# Editing a nanobody against a MerR family regulator

We start with a nanobody modelled against a MerR family DNA-binding transcriptional regulator from Pseudonocardia, possibly just one domain of it.

Target: MSNVSVLITTAELAAELRVSVKTVREWARSGRVTPAAVTPGGQYRFRLDDVLKQLEVRRASQGDHPRPRDED

Starting nanobody: QVQLQESGGGLVQAGGSLRLSCTASGRSISKYVMGWFRQAPGKDREFVAAIISPRISLDNAGSVKGRFTISRDNAKNTVYLQMNSLKPEDTAVYYCAAGEGLDDFLSGEADYWGQGTQVTVSS

Computed backbone of the complex, before any changes:
Amino acid sequence: MSNVSVLITTAELAAELRVSVKTVREWARSGRVTPAAVTPGGQYRFRLDDVLKQLEVRRASQGDHPRPRDED
Amino acid sequence: QVQLQESGGGLVQAGGSLRLSCTASGRSISKYVMGWFRQAPGKDREFVAAIISPRISLDNAGSVKGRFTISRDNAKNTVYLQMNSLKPEDTAVYYCAAGEGLDDFLSGEADYWGQGTQVTVSS
Repeated sequence: MSNVSVLITTAELAAELRVSVKTVREWARSGRVTPAAVTPGGQYRFRLDDVLKQLEVRRASQGDHPRPRDED
Repeated sequence: QVQLQESGGGLVQAGGSLRLSCTASGRSISKYVMGWFRQAPGKDREFVAAIISPRISLDNAGSVKGRFTISRDNAKNTVYLQMNSLKPEDTAVYYCAAGEGLDDFLSGEADYWGQGTQVTVSS
């Protein structure tokens, strides 16, 4: 388990998790991942271990496996 | 091309432990997000765990609750899934998977898949 207390940016988080910056912004906007802080300029800051824990709390209430919204 | 081969599956009693291995050939796994999915009969394939780097991993806390640990050995081009405190509901075919990004894994997608190894947990 990485115990990183350092705050990192959206771009740094995207790089660490190998996701797009767009994905990180969507997580923050939707509330799937809560930033640890917001700067006076409105920029998000994250802690990696907090983000990982939030992503691990995955249930049916957060949509299903298919990315498309179609009913299979 | 990456080829993935799982091993270590079998029959185990509830409460027991099992370690799955996934060996890759063709390319180094160091550049991929690696992970495990599982599929029980009549159910959809379910995300189990992913590892982005030796120190960054996550699991499906809703189903495995920290009972499973994923790890990787880049020198051996191998990923492991240590499964502890096994329950009958863990019975499934377990698939190793490789992809370029974590967001695809969280959507149930990957670029390469193994053939699967059966894990059966008896009560």

Numbering is sequential along each chain, with no antibody scheme. The nanobody's three binding loops, CDR1 to CDR3, converge on target R18, while CDR2 also covers target L48, L52, L55 and E56. Every complex here is a computer model, and every outcome a prediction rather than a measurement.

We edit the nanobody and compare each design with the best so far, which we call the template.

## 1. I56Q+E100D

I56 in CDR2 rests against target L48 and L52, and E100 in CDR3 grazes target R18. I56Q+E100D likely makes the nanobody a looser binder than the template. No reliable pose emerges, and we cannot tell which edit is responsible.

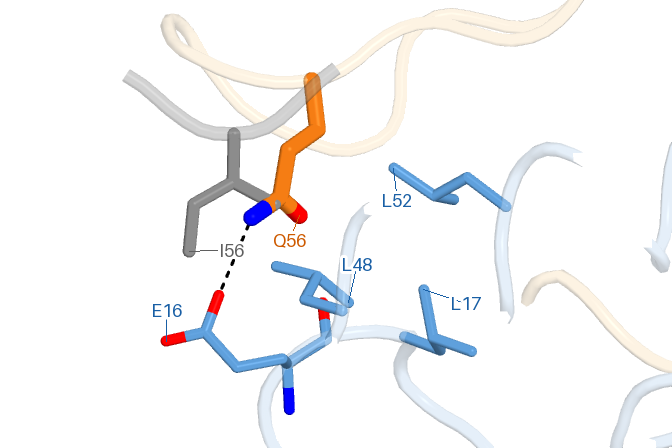
I56Q near target E16, L17, L48 and L52, with the old side chain gray, the new one orange and target residues blue. Each close-up shows one of several predicted models, with close polar atoms joined by dashes; the text goes by what most predictions agree on, which may be fewer bonds.

## 2. E100Y+D103M

E100 changes again, along with D103, which touches target V19 and hydrogen-bonds to target T23. The E100Y+D103M form is predicted to perform worse than the template. Its placement is uncertain, but methionine cannot match aspartate as a hydrogen-bond acceptor, which may matter.

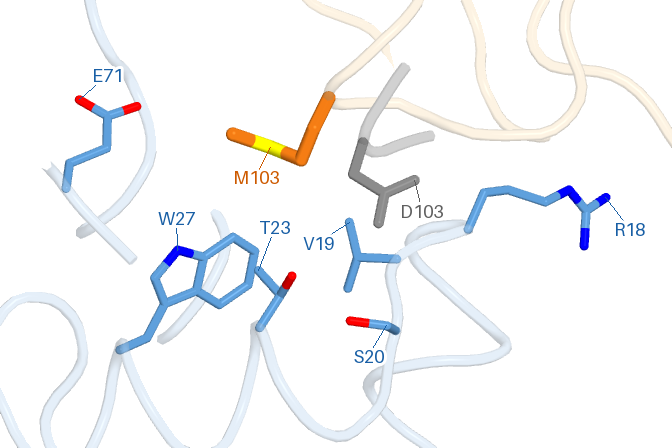
D103M near target V19, T23 and W27.

## 3. I52L+D59S

In CDR2, I52 lies against target R18, and D59 makes a backbone hydrogen bond to target E56, close to its like charge. Binding strength for I52L+D59S seems higher than for the template in the model. Binder L52 adds contact with target L17 and a backbone hydrogen bond to target R18, while S59 keeps its bond without the charge. Better fit, less repulsion or both could explain the gain. This becomes our template.

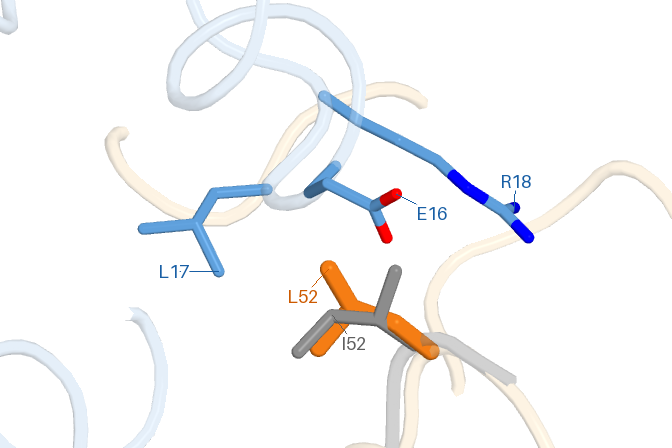
I52L near target E16, L17 and R18.

## 4. I56Y+D103V

I56 sits on target L48 and L52, and D103 meets target V19 and T23. The binder with I56Y+D103V should bind much less avidly than the template. The model cannot place it dependably. Tyrosine may crowd the site, and valine has no side-chain hydrogen bond to offer.

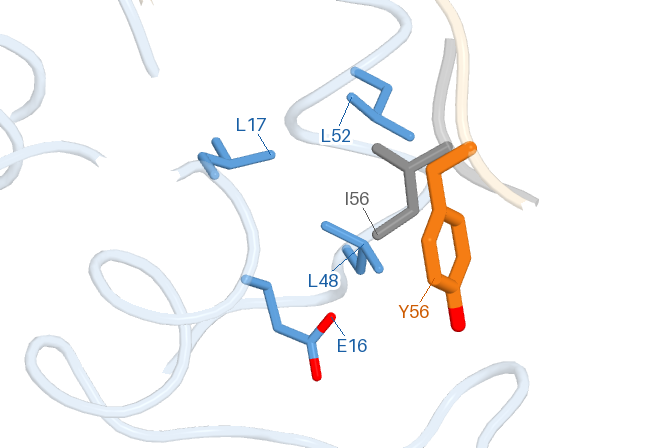
I56Y laid onto the template's pose, near target L48 and L52.

## 5. S59N

S59 makes a backbone hydrogen bond to target E56. For S59N, the computed call on binding is unfavorable. That bond survives, L102 gains contact with target V19, and D103 bonds to the backbone of target S20, but binder Y32 loses a backbone bond to target R18. Serine's small size may suit this spot, though the contacts give no clear explanation.

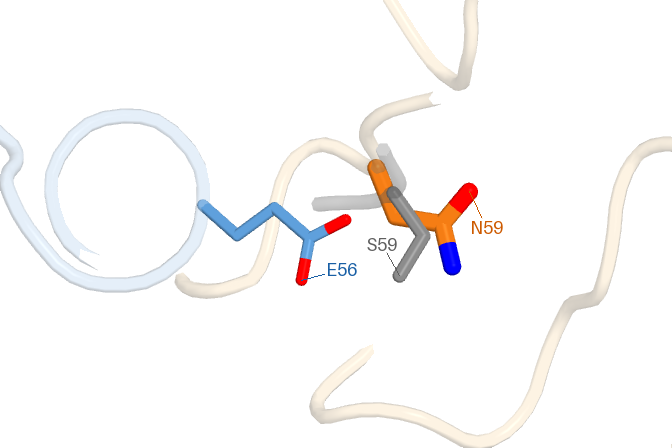
S59N beside target E56.

## 6. S59E+D103N

Here we alter S59, bonded to target E56, and D103, bonded to target T23. S59E+D103N likely makes a far looser binder than the template. There is no trustworthy pose. Returning an acid to the neighborhood of target E56 may hurt, as may neutralizing D103.

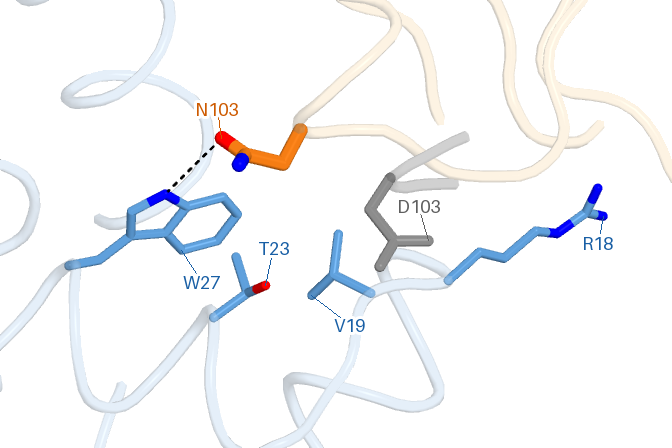
D103N near target V19 and T23.

## 7. L102Y+L106W

In CDR3, L102 contacts target L17 and pairs backbones with target R18, while L106 touches target L55. The L102Y+L106W form is expected to perform far worse than the template. No settled arrangement appears, perhaps because the aromatic rings overfill spaces that suit leucine.

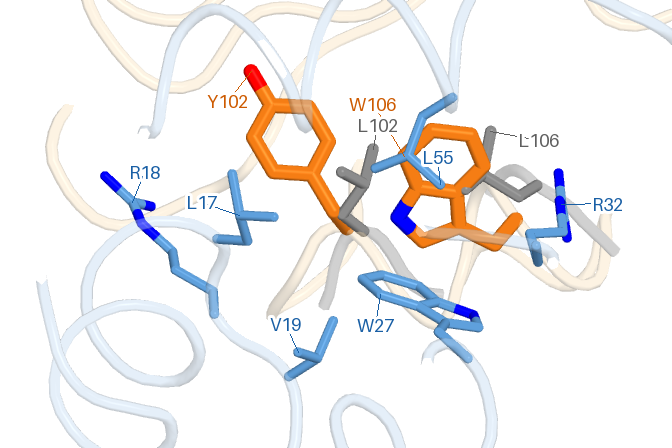
L102Y+L106W laid onto the template's pose, near target L17, R18 and L55.

## 8. L52F+L102V

Binder L52 and L102 each touch target L17 and hydrogen-bond to target R18. Predicted binding strength for L52F+L102V is far lower than for the template. The pose is unresolved. One side chain grows and the other shrinks, so both stay hydrophobic but may no longer fit.

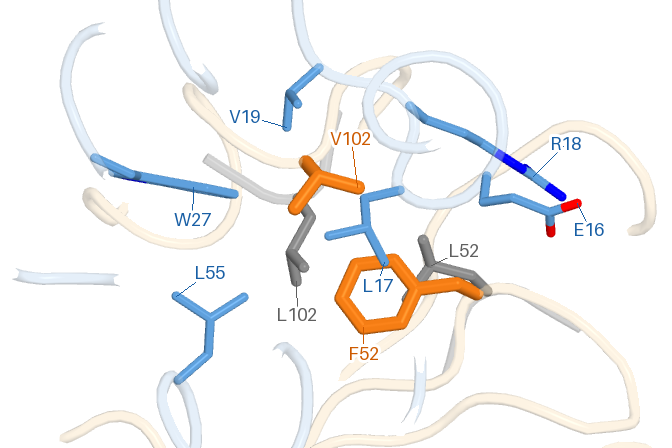
L52F+L102V laid onto the template's pose, near target L17 and R18.

## 9. L52P+G101P

Binder L52 makes its backbone bond to target R18, which G101 only brushes. With L52P+G101P, the nanobody should bind much less avidly than the template. We get no credible pose. Proline restricts the backbone and lacks an amide hydrogen, so it could disrupt either loop.

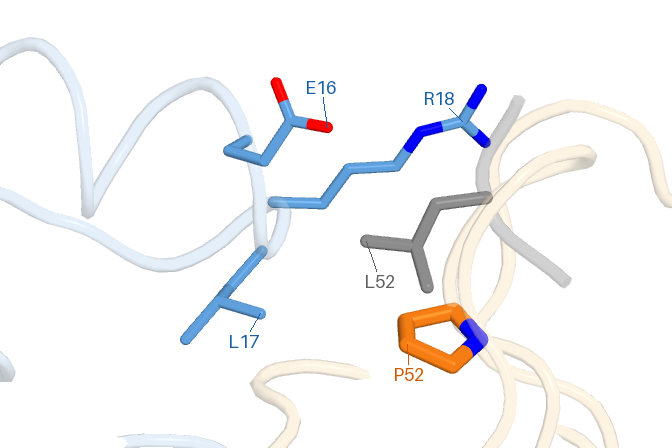
L52P near target L17 and R18.

## 10. I56N

This time only I56 changes, at its contact with target L48 and L52. The predicted effect of I56N on binding is favorable. The pose shifts, and N56 hydrogen-bonds to the backbone of target E16. Binder S57 pairs backbones with target A60, and binder L58 moves from target L55 and E56 to target L52 and V57, although Y32 loses its bond to target R18. A polar side chain apparently lets CDR2 settle differently. We carry I56N forward.

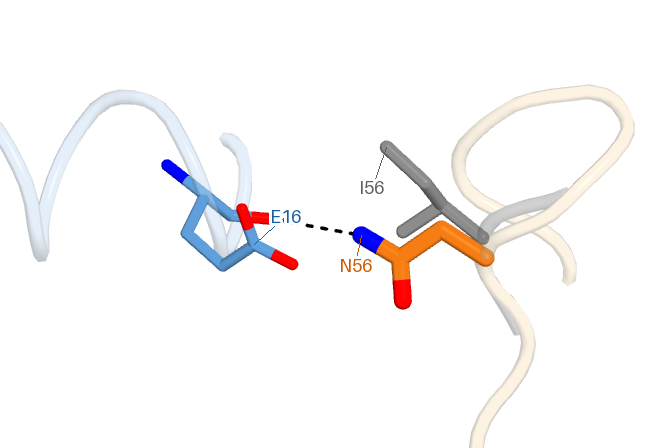
I56N near target E16, with the old binder laid onto the new pose.

## 11. L52I+L102I

Both binder leucines touching target L17 and bonding to target R18 become their isomer. L52I+L102I likely makes a much looser binder than the template. Both isoleucines still reach target L17, but I102 lacks the backbone pairing with target R18. The pose shifts, undoing the bonds from N56 to target E16 and S57 to target A60. Branching nearer the backbone may be enough to spoil the fit.

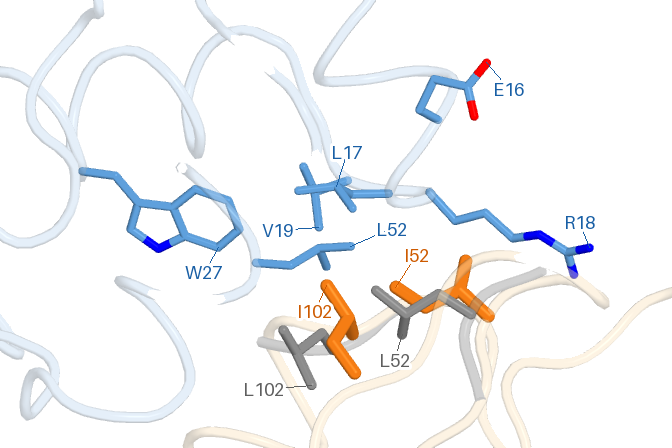
L52I+L102I near target L17 and R18, with the old binder laid onto the new pose.

## 12. K31Y

K31 in CDR1 makes a backbone hydrogen bond to target R18. The K31Y form performs worse than the template in the prediction. Y31 only skims that arginine, and the bond is gone. A side-chain swap can evidently cost a backbone bond, perhaps by repositioning the loop.

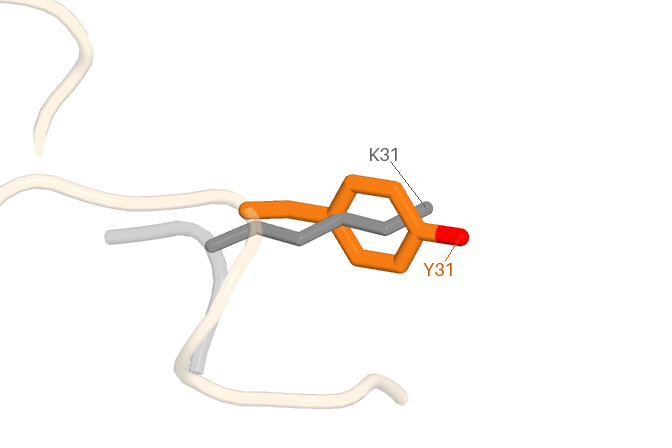
K31Y, with no target residue close enough to be drawn.

## 13. N56Q+S107Q

N56 bonds to the backbone of target E16, while S107 in CDR3 has no consistent target contact. Modelled binding strength for N56Q+S107Q is higher than for the template. Q56 hydrogen-bonds to target E16, and the framework joins in, with T69 touching target A60 and I70 pairing backbones with it. Q107 stays unengaged, so the longer reach at 56 is a plausible but unproven cause. Q56 also appeared in design 1, in a different context. This pair enters the template.

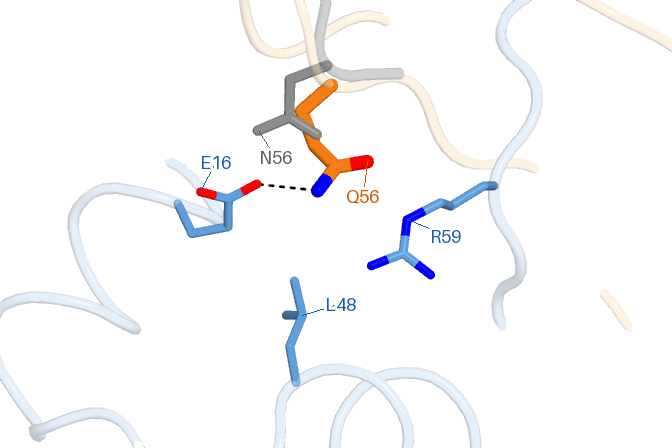
N56Q near target E16, L48 and R59.

## 14. S57D+G101K

S57 pairs backbones with target A60 and touches target S61, while G101 grazes target R18. The binder with S57D+G101K should bind far less avidly than the template. Its position is indeterminate. Aspartate may disturb the pairing, and lysine may bring positive charge too near the arginine.

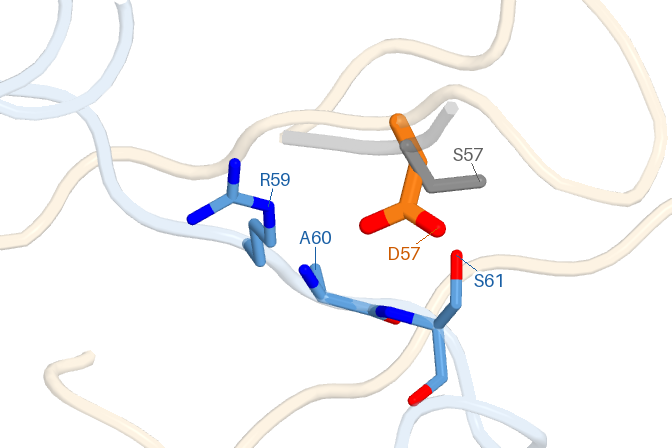
S57D laid onto the template's pose, near target R59, A60 and S61.

## 15. S59W+L102M

S59 now pairs backbones with target R58, and L102 holds target L17 and R18. For S59W+L102M, the computed call is strongly unfavorable. In a shifted pose, W59 loses its pairing and just brushes target V57, while M102 keeps its bond but leaves target L17. Binder L58 and A61 also lose target V57. Tryptophan's bulk may pry this stretch apart, though methionine could share the blame.

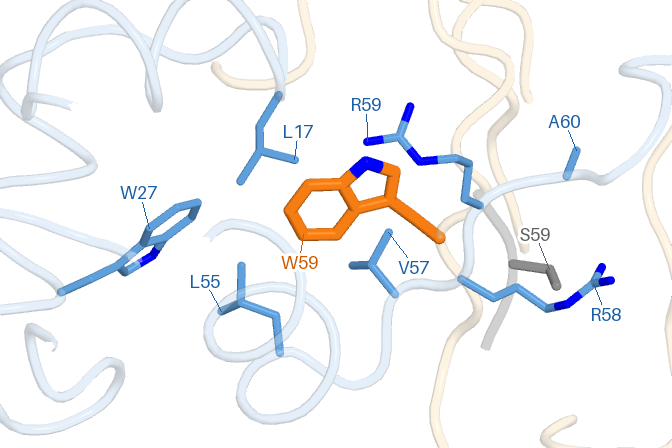
S59W near target V57, R58 and R59.

## 16. L52E+G101E

Binder L52 lies against target L17, and G101 at the edge of target R18. L52E+G101E likely makes a far looser binder than the template. No convincing pose results. Acids might attract the arginine, but a charge at 52 is probably a poor neighbor for target L17.

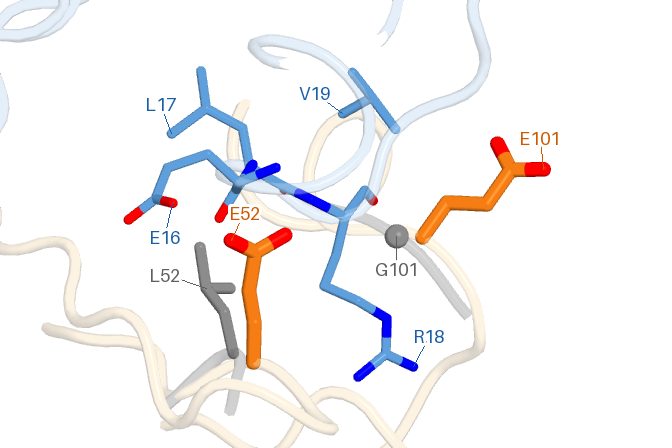
L52E+G101E laid onto the template's pose, near target E16, L17 and R18.

## 17. L52F+L102Y

We return to the binder leucines that meet target L17 and R18. The L52F+L102Y form is predicted to perform far worse than the template. The model finds no dependable placement, consistent with too little room for rings here.

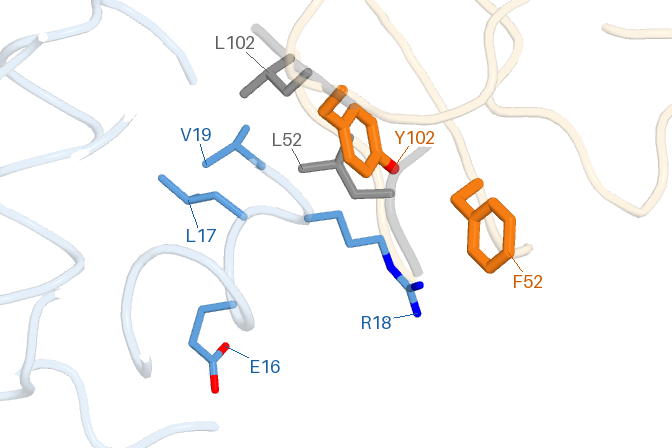
L52F+L102Y near target L17 and R18.

## 18. Q56N+D103V

Q56 hydrogen-bonds to target E16, and D103 to target T23. Expected binding strength for Q56N+D103V is far lower than for the template. The pose is again uncertain. Since N56 served in an earlier template, suspicion falls mainly on losing the aspartate.

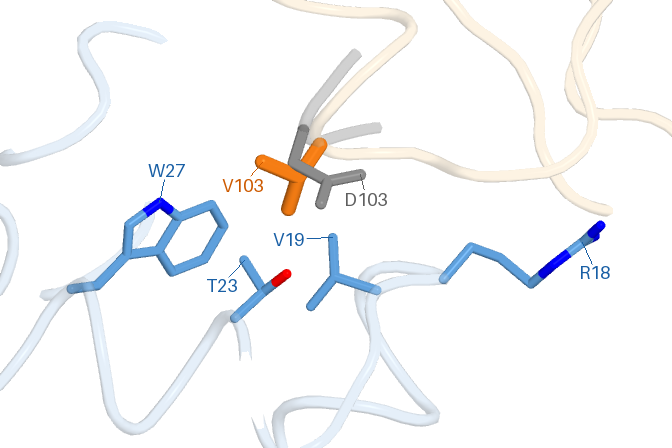
D103V laid onto the template's pose, near target V19 and T23.

## 19. V33Y+L52I

V33 in CDR1 leans on target R18, and binder L52 meets target L17 and R18. With V33Y+L52I, the nanobody should bind much less avidly than the template. Both new residues still engage target R18, but I52 misses target L17 and the pose shifts. Binder R55 gains a bond to target Q62 and L106 reaches target W27, yet K31 and Q56 lose their bonds and L58 leaves target L52. Either edit may displace the loops.

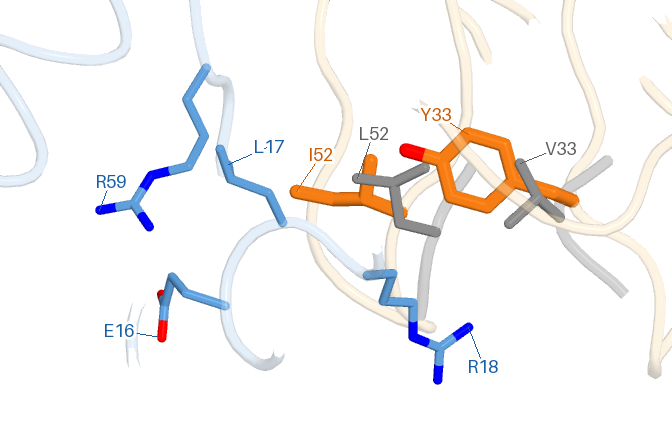
V33Y+L52I near target E16, L17 and R18.

## What this target wants

Design 13 is the best overall, carrying I52L+I56Q+D59S+S107Q. It is predicted to bind far better than the start, with moderate confidence in the interface.

Final nanobody: QVQLQESGGGLVQAGGSLRLSCTASGRSISKYVMGWFRQAPGKDREFVAAILSPRQSLSNAGSVKGRFTISRDNAKNTVYLQMNSLKPEDTAVYYCAAGEGLDDFLQGEADYWGQGTQVTVSS

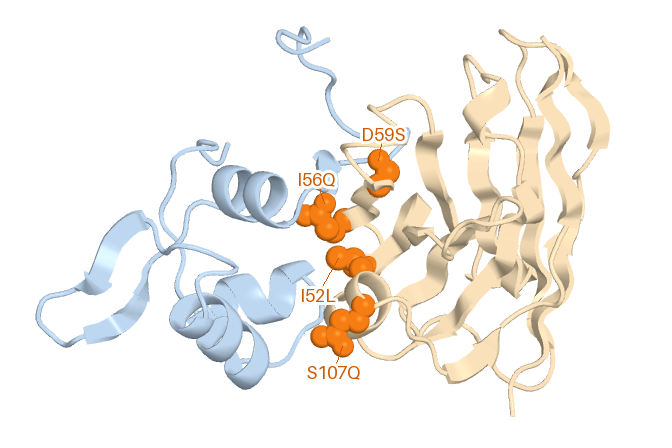
The final complex, with the target pale blue, the binder pale orange and side chains that differ from the start as orange spheres.

The predictions favor a close fit around target L17 and R18, with leucine at binder 52 and 102, supported by K31 and V33. They favor an amide at binder 56 facing target E16, aspartate at 103 facing target T23, and leucine at 58 and 106 against the target's hydrophobic residues. Small serines at binder 57 and 59 suit the backbone pairing along target E56 to A60, which binder A61 and I70 extend.

They disfavor aromatic rings, proline or altered branching at the central leucines, bulk or acid at binder 59, and replacing G101 or D103. Most of those edits come in pairs, so the warnings about individual positions remain inferences.